# Designing a nanobody against Acinetobacter Atr26

Target, Atr26: MIRNIWDRIFWKSGINVKGNHVSLKRGVIFQKQNLVIENYVHLGPNYYIHAGGGVYIGKGTIIGPKLKIWTVNHDYSSMDILPYNKNVKKGSVEIGEGCWIGLNVSICPNVKIGNGVIIAMSSVVTKDIPDFAIIGGNPAKVIKYRYENEDQYLVLKNSISQEKFYGKKYF

Starting nanobody: QVQLVESGGGLVQPGGRLRLSCAASGFTFSEFDMQWYRQSPGTERELVAAIDPGGGTADYGDSVKGRFTISRDNAKTTVYLEMNSLKPEDTATYYCSARLRALLYWGRGTQVTVSS

This is the structural model for those sequences.
Amino acid sequence: MIRNIWDRIFWKSGINVKGNHVSLKRGVIFQKQNLVIENYVHLGPNYYIHAGGGVYIGKGTIIGPKLKIWTVNHDYSSMDILPYNKNVKKGSVEIGEGCWIGLNVSICPNVKIGNGVIIAMSSVVTKDIPDFAIIGGNPAKVIKYRYENEDQYLVLKNSISQEKFYGKKYF
Amino acid sequence: QVQLVESGGGLVQPGGRLRLSCAASGFTFSEFDMQWYRQSPGTERELVAAIDPGGGTADYGDSVKGRFTISRDNAKTTVYLEMNSLKPEDTATYYCSARLRALLYWGRGTQVTVSS
């Protein structure tokens, strides 16, 4: 028996899903044609995503409920009109491979999250995050790294390149 | 500067065929996924077909599967959509799109009208 149910469901909704081992729960997406989801991803329920500036979720990333991503901003530089003028500025969001994003995380425009990142629940991510960081807070800061030395770092990099993802086996 | 220029649209009778082309420039074409989307007035853009950078993997929406074929020529930096057995429901503006991770580019679109 051969089924491609995950790809067809998301494809009909206009989301670019690149594989058939993706678990996408229900949520809200604006400009969903600009969202790309790689294989082995789990996106938990009740997400709220504006993808107008482009959103990418890398292979094997697992995301808890209530993810919030925004990729547009208003231009508030004018003093002649409040709260902002008609100009819209876009900033993409990229989430790397093999990340674990906790419950109720918010990600601001123009943020690149590296590979193997862990984001604590309820964090607000406002700037780029290096590979294998564990972050938390509002604004989110690096708490520590998943490695303590170069040998461990190289093992983590190899696990990414070898696609040693939980979702590859269980989605 | 990045450009995606669609061509080959037009008016065709039901059961007819068209071949769309999208000429690309201003980026490393061979690294990008290429897609065709379509949109009718009052609707959201619908993903029609997609092809990986090497051209080895293509996929299609259910409503066009078996009738449409996407292909690419990396030497000519062009992606194609061969449309056969056209139906009135295929009437839309067809858009070429290029994607690499969060990078995305859109063409201006070409109109396809299928009418008796």

Residues are numbered sequentially along each chain, without an antibody numbering scheme. All structures and shifts in binding are computed, not measured.

The site combines loops, strands and a helix. In the target's loops, Lys18 and Lys32 form salt bridges with binder Asp33 and Glu44, while Gln33 and Asn34 meet the binder's CDR3 and framework. Target Tyr56 and Glu94, on strands, receive binder Arg101. Helical Trp11 of the target rests against binder Leu47 and Asp59.

## 1. D33T, D59I, R99K

With D33T, D59I and R99K, computed binding goes down sharply from the starting design, the initial running best. Threonine cannot keep the CDR1 salt bridge to target Lys18, a plausible cost. The variant has no reliable pose, so its new contacts are unknown.

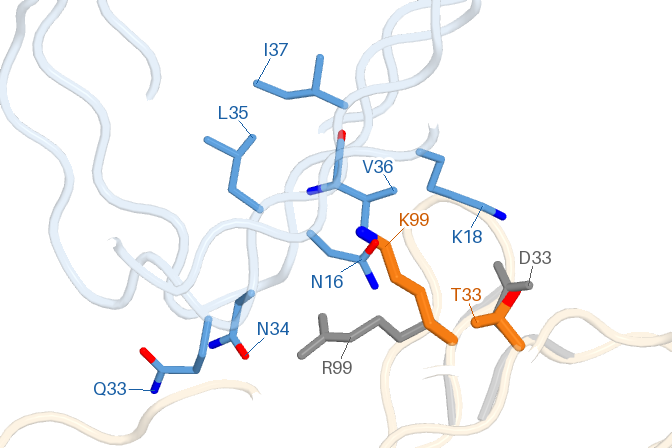
R99K and D33T overlaid on the earlier pose near target Lys18 and Gln33, with old side chains gray, new ones orange and target residues blue. The close-ups each come from a single predicted structure, whose polar contacts are dashed; the description keeps to bonds found in a majority of the models.

## 2. D33R, A50P, R99N

The predicted effect of D33R, A50P and R99N is strongly negative. Arginine puts a positive charge where the binder paired with target Lys18, and asparagine may be too short to preserve the hydrogen bond to the backbone of target Gln33.

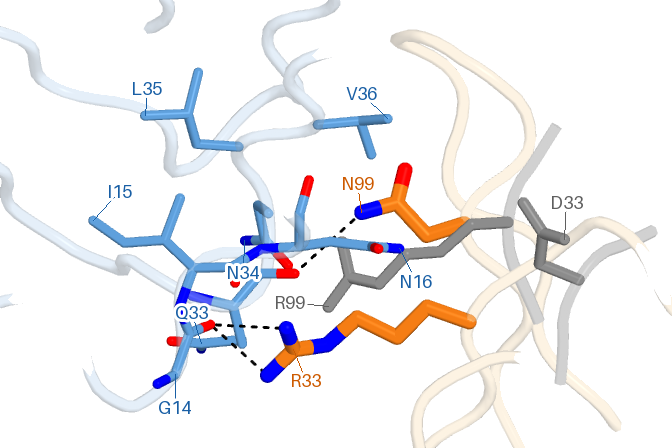
R99N and D33R near target Asn16, Gln33 and Asn34.

## 3. A50G, D59G, R99I

A variant carrying A50G, D59G and R99I is predicted to bind far worse. The glycines strip away CDR2 side chains beside target Trp11, and isoleucine's side chain cannot donate a hydrogen bond to target Gln33. Either loss could matter.

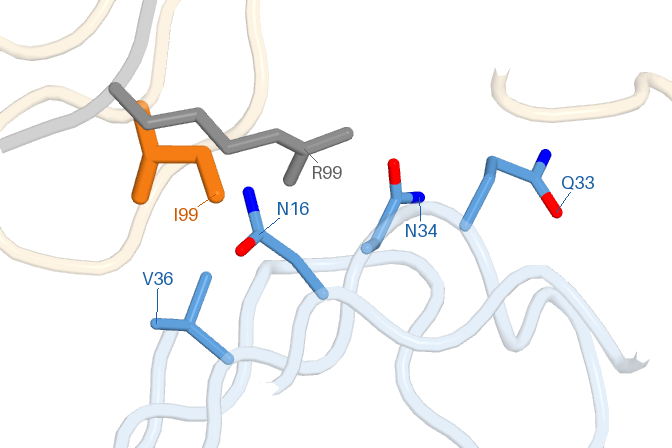
R99I on the earlier pose, near target Asn16 and Gln33.

## 4. D59P, R99K, R101L

Combining D59P, R99K and R101L sends computed binding far down. In CDR3, binder Arg101 lies against target Tyr56 and pairs with target Glu94. Leucine might supply packing, but it has no charge for the salt bridge.

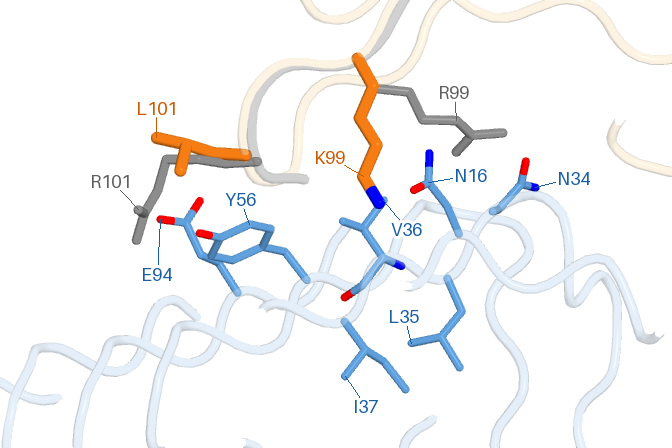
R101L and R99K on the earlier pose, near target Asn16, Tyr56 and Glu94.

## 5. G54S, G56S, T57N, L100R

Together, G54S, G56S, T57N and L100R have a negative predicted effect. None of the replaced residues touches the target consistently, and the new pose is uncertain, so contacts do not explain the result.

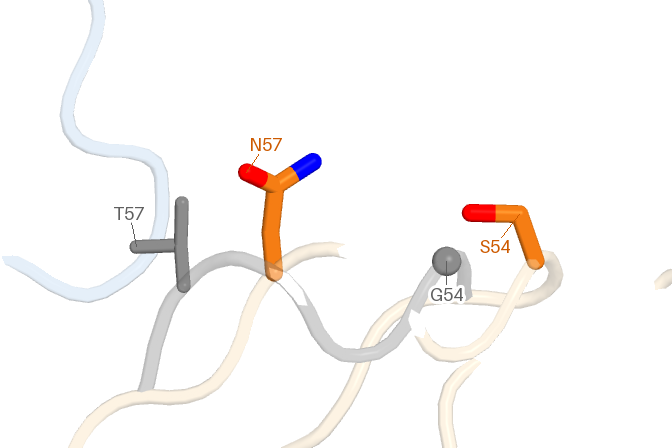
T57N and G54S, with no target residue close enough to draw.

## 6. D33P, R101I, A102G

Computed binding drops steeply with D33P, R101I and A102G. The binder gives up the charges that paired with target Lys18 and Glu94, which probably loosens the hold of both CDR1 and CDR3.

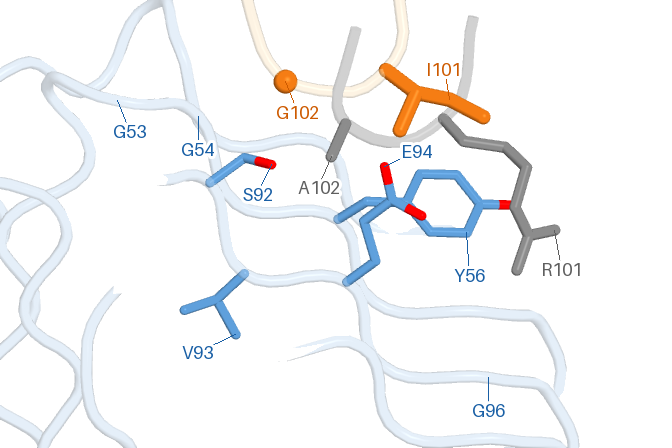
R101I and A102G near target Gly54, Tyr56 and Glu94.

## 7. D33E, D59N, A102L, L104F

The changes D33E, D59N, A102L and L104F make predicted binding much worse. Binder Ala102 grazes the target around Gly54 and Val93, while binder Leu104 rests on target Asn34. Bulkier replacements may crowd these surfaces, though no dependable pose confirms this.

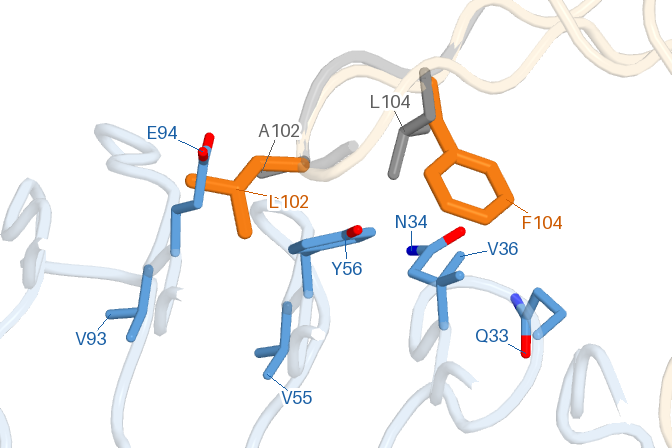
A102L and L104F on the earlier pose, near target Asn34, Tyr56 and Val93.

## 8. R99S, R101Y, A102S, L104P

Rewriting CDR3 with R99S, R101Y, A102S and L104P has a large negative predicted effect. The arginines that reached target Gln33 and Glu94 are gone, and proline may distort the binder loop beside target Asn34.

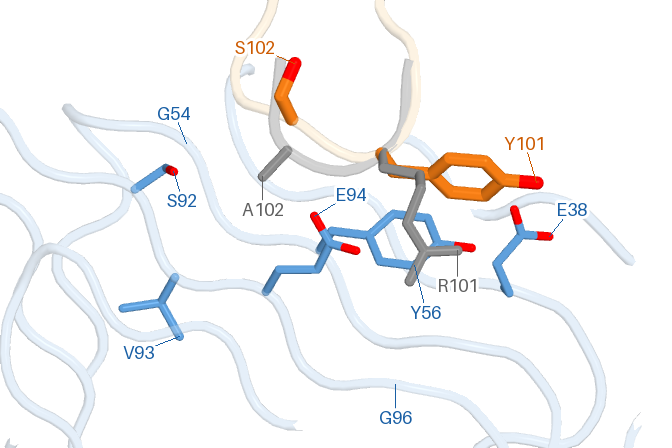
R101Y and A102S on the earlier pose, near target Tyr56, Ser92 and Glu94.

## 9. Q35R, D59T, R101S, L104G

With Q35R, D59T, R101S and L104G, the nanobody is predicted to bind much worse. Serine and glycine probably leave target Tyr56 and Asn34 poorly covered. Arginine also adds bulk and charge where binder Gln35 only brushed target Asn16.

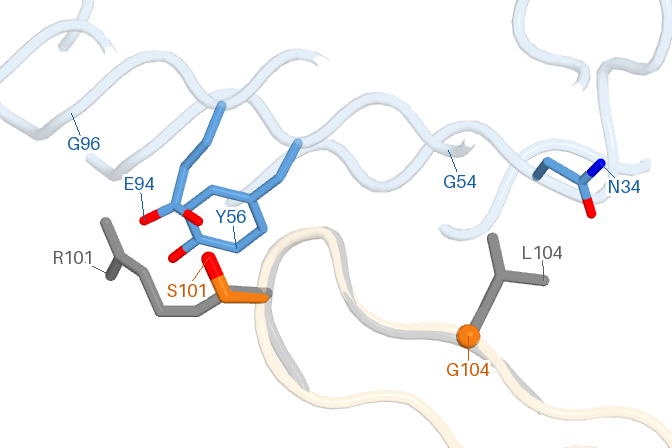
R101S and L104G on the earlier pose, near target Asn34, Tyr56 and Glu94.

## 10. Q35M, R99T, R101S, L104M

Q35M, R99T, R101S and L104M bring computed binding down a long way. Methionine keeps binder position 104 hydrophobic, but threonine and serine lack the reach and charge of the arginines that met target Gln33 and Glu94.

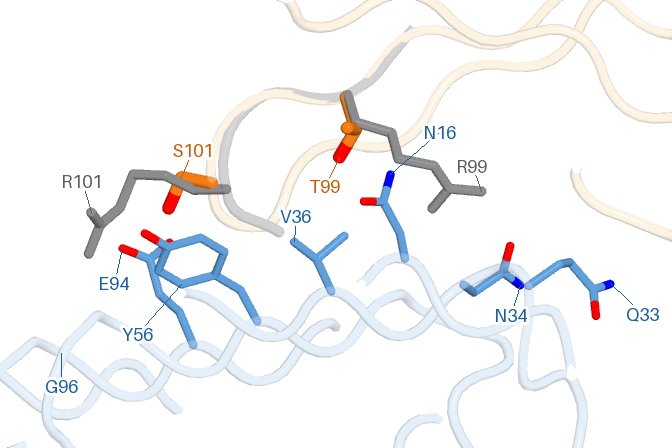
R101S and R99T on the earlier pose, near target Gln33, Tyr56 and Glu94.

## 11. D59F, R99P, L104I

For D59F, R99P and L104I, the predicted effect is heavily negative. Phenylalanine could in principle stack on target Trp11, and it removes a like charge near target Asp7. Proline, however, cannot donate the hydrogen bond to target Gln33 and may reshape CDR3.

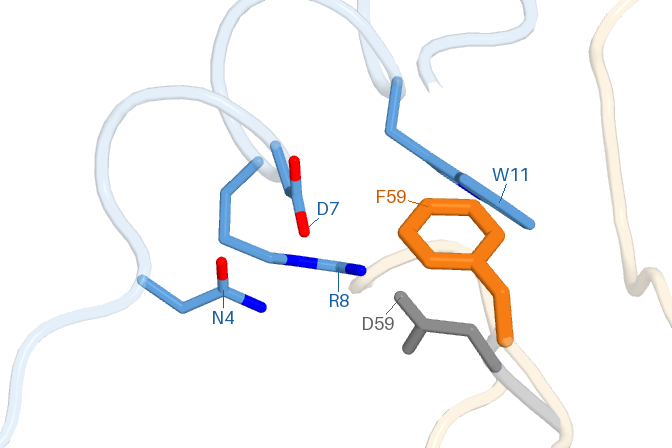
D59F on the earlier pose, near target Asp7, Arg8 and Trp11.

## 12. D59G, R101P, A102T

Computed binding falls markedly with D59G, R101P and A102T. Glycine offers target Trp11 no side chain, and proline cannot pair with target Glu94. Branched threonine may also fit poorly where alanine skimmed the target.

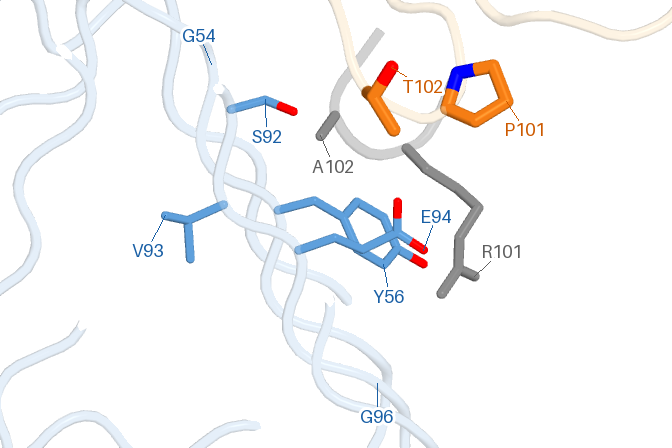
R101P and A102T on the earlier pose, near target Gly54, Tyr56 and Glu94.

## 13. A50I, R99K, R101E

The variant with A50I, R99K and R101E is predicted to bind far worse, leaving the starting design as the running best. Glutamate would face target Glu94, likely turning attraction into repulsion, while isoleucine adds bulk near target Trp11.

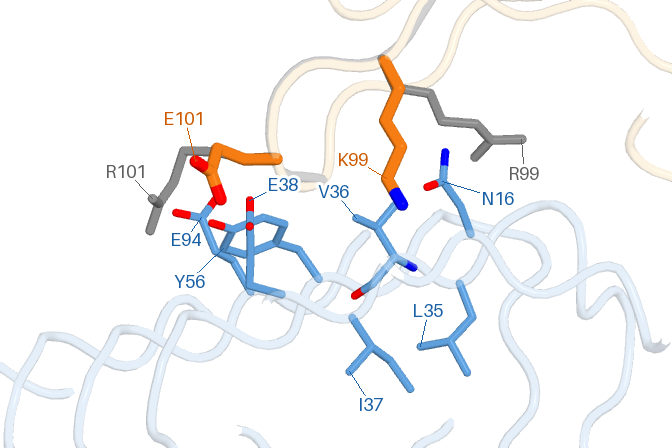
R101E and R99K on the earlier pose, near target Glu38, Tyr56 and Glu94.

## 14. D33E, R101K, L104I

With D33E, R101K and L104I, computed binding goes up sharply, and all three changes enter the running best. Each preserves its chemistry and partners. Binder Glu33 pairs with target Lys18, binder Lys101 lies along target Tyr56 and bridges to target Glu94, and binder Ile104 rests on target Asn34.

The pose shifts: binder Gln35 gains a hydrogen bond to target Asn16, while binder Asp59 loses its packing against target Trp11. The altered lengths and branching may let the nanobody settle more favorably, but no single change can be credited.

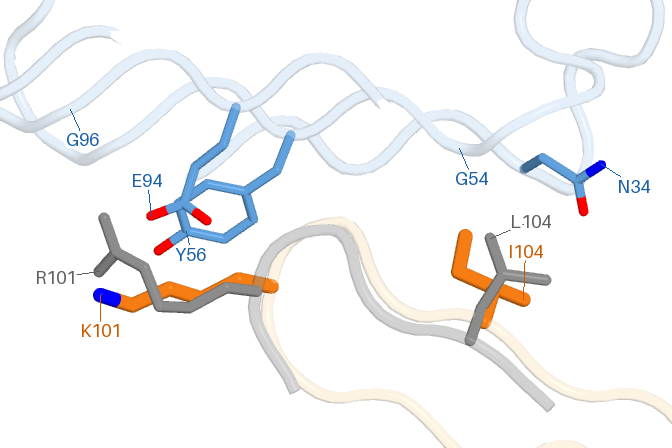
R101K and L104I near target Asn34, Tyr56 and Glu94.

## 15. P53Q, T57S, R99S, K101D

Adding P53Q, T57S, R99S and K101D to the new running best has a strongly negative predicted effect. The replaced CDR2 residues had no lasting target contacts. Likelier causes are aspartate repelling target Glu94 and serine falling short of target Gln33.

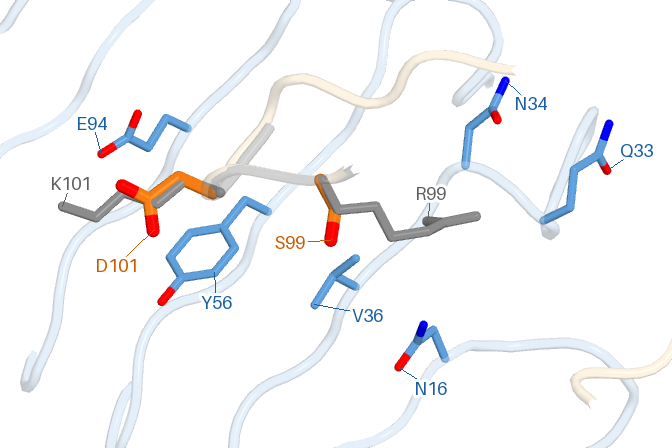
K101D and R99S on the earlier pose, near target Gln33, Tyr56 and Glu94.

## 16. E31S, G54S, R99K, L103D

The variant with E31S, G54S, R99K and L103D is predicted to bind better and becomes the running best. Binder Lys99 keeps the hydrogen bond to the backbone of target Gln33 and adds packing against target Asn16. Elsewhere, binder Tyr37 and Asp59 pick up packing with target Gln33 and Trp11, respectively.

The other changed positions make no persistent target contact before or after. That makes R99K a tempting explanation, but it is never tested alone and also appears in variants 1, 4 and 13, each of which removes a salt bridge partner.

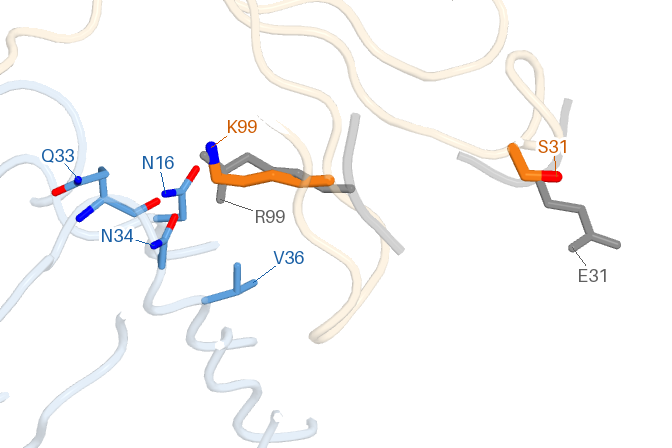
R99K and E31S, shown with target Asn16, Gln33 and Asn34.

## 17. A58I, K101I, I104H

A58I, K101I and I104H take computed binding far below the running best. Losing the charge that pairs with target Glu94 is a likely contributor. Histidine also brings a polar ring to target Asn34, and binder position 58 grows bulkier beside target Trp6.

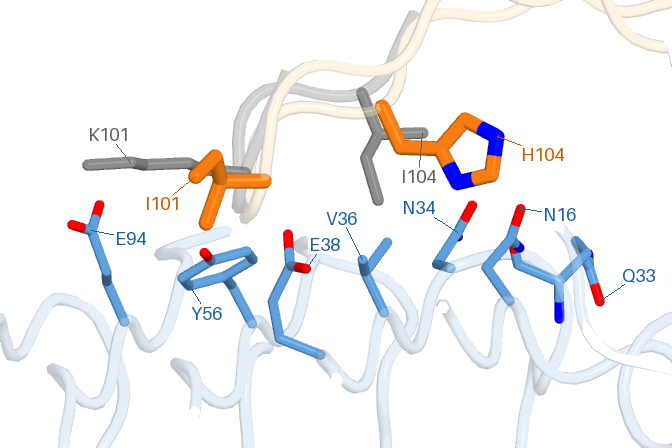
K101I and I104H on the earlier pose, near target Asn34, Tyr56 and Glu94.

## 18. I51M, D59H, K99W, A102S

The predicted effect of I51M, D59H, K99W and A102S is large and negative. Tryptophan may not fit where lysine reached target Asn16 and Gln33. Histidine replaces binder Asp59, which nestles against target Trp6 and Trp11 and hydrogen-bonds to the latter. The new contacts cannot be placed reliably.

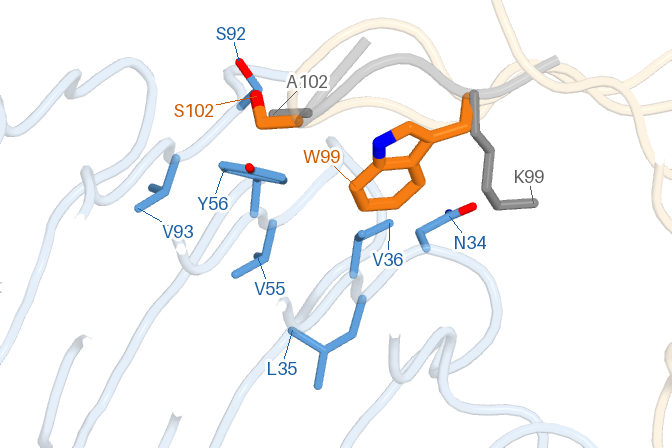
K99W and A102S on the earlier pose, near target Asn34, Val36 and Tyr56.

## What Atr26 wants from a binder

The best design overall is variant 16, carrying E31S, D33E, G54S, R99K, R101K, L103D and L104I. It has a confidently modelled interface and is predicted to bind far better than the start.

Final nanobody: QVQLVESGGGLVQPGGRLRLSCAASGFTFSSFEMQWYRQSPGTERELVAAIDPSGGTADYGDSVKGRFTISRDNAKTTVYLEMNSLKPEDTATYYCSAKLKADIYWGRGTQVTVSS

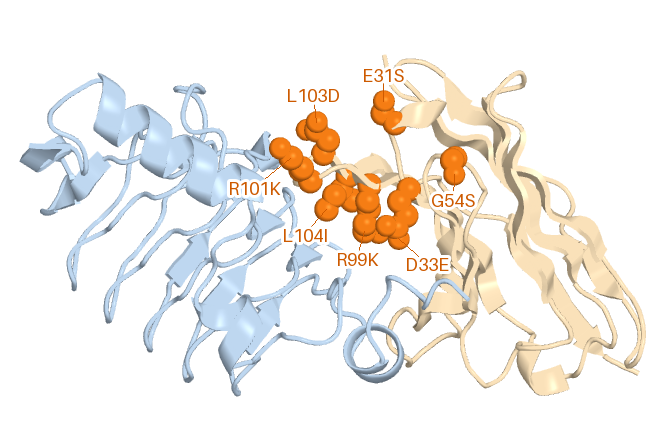
The final complex, with the target pale blue, the binder pale orange and side chains that differ from the start as orange spheres.

The predictions favor complementary charges on long side chains: binder Glu33 for target Lys18, binder Glu44 for target Lys32, and binder Lys101 for target Glu94, with its stem against target Tyr56. They also favor a slender hydrogen bond donor at binder position 99, reaching the backbone of target Gln33, and a branched aliphatic residue at 104, against target Asn34.

Around these, binder Gln35 and Tyr37 hydrogen-bond to target Asn16, and binder Trp106 holds target Gln33 and Asn34. The target's aromatic patch of Trp6, Phe10 and Trp11 is covered by binder Glu33, Leu47, Ala50 and Asp59.

Because every variant combines changes, preferences at single positions remain inferences. Within that limit, the predictions argue against losing the binder's acid at 33 or positive charges at 99 and 101, and against replacing its Asp59 or small Ala102. They favor keeping each contact's chemistry while adjusting side chain length and shape.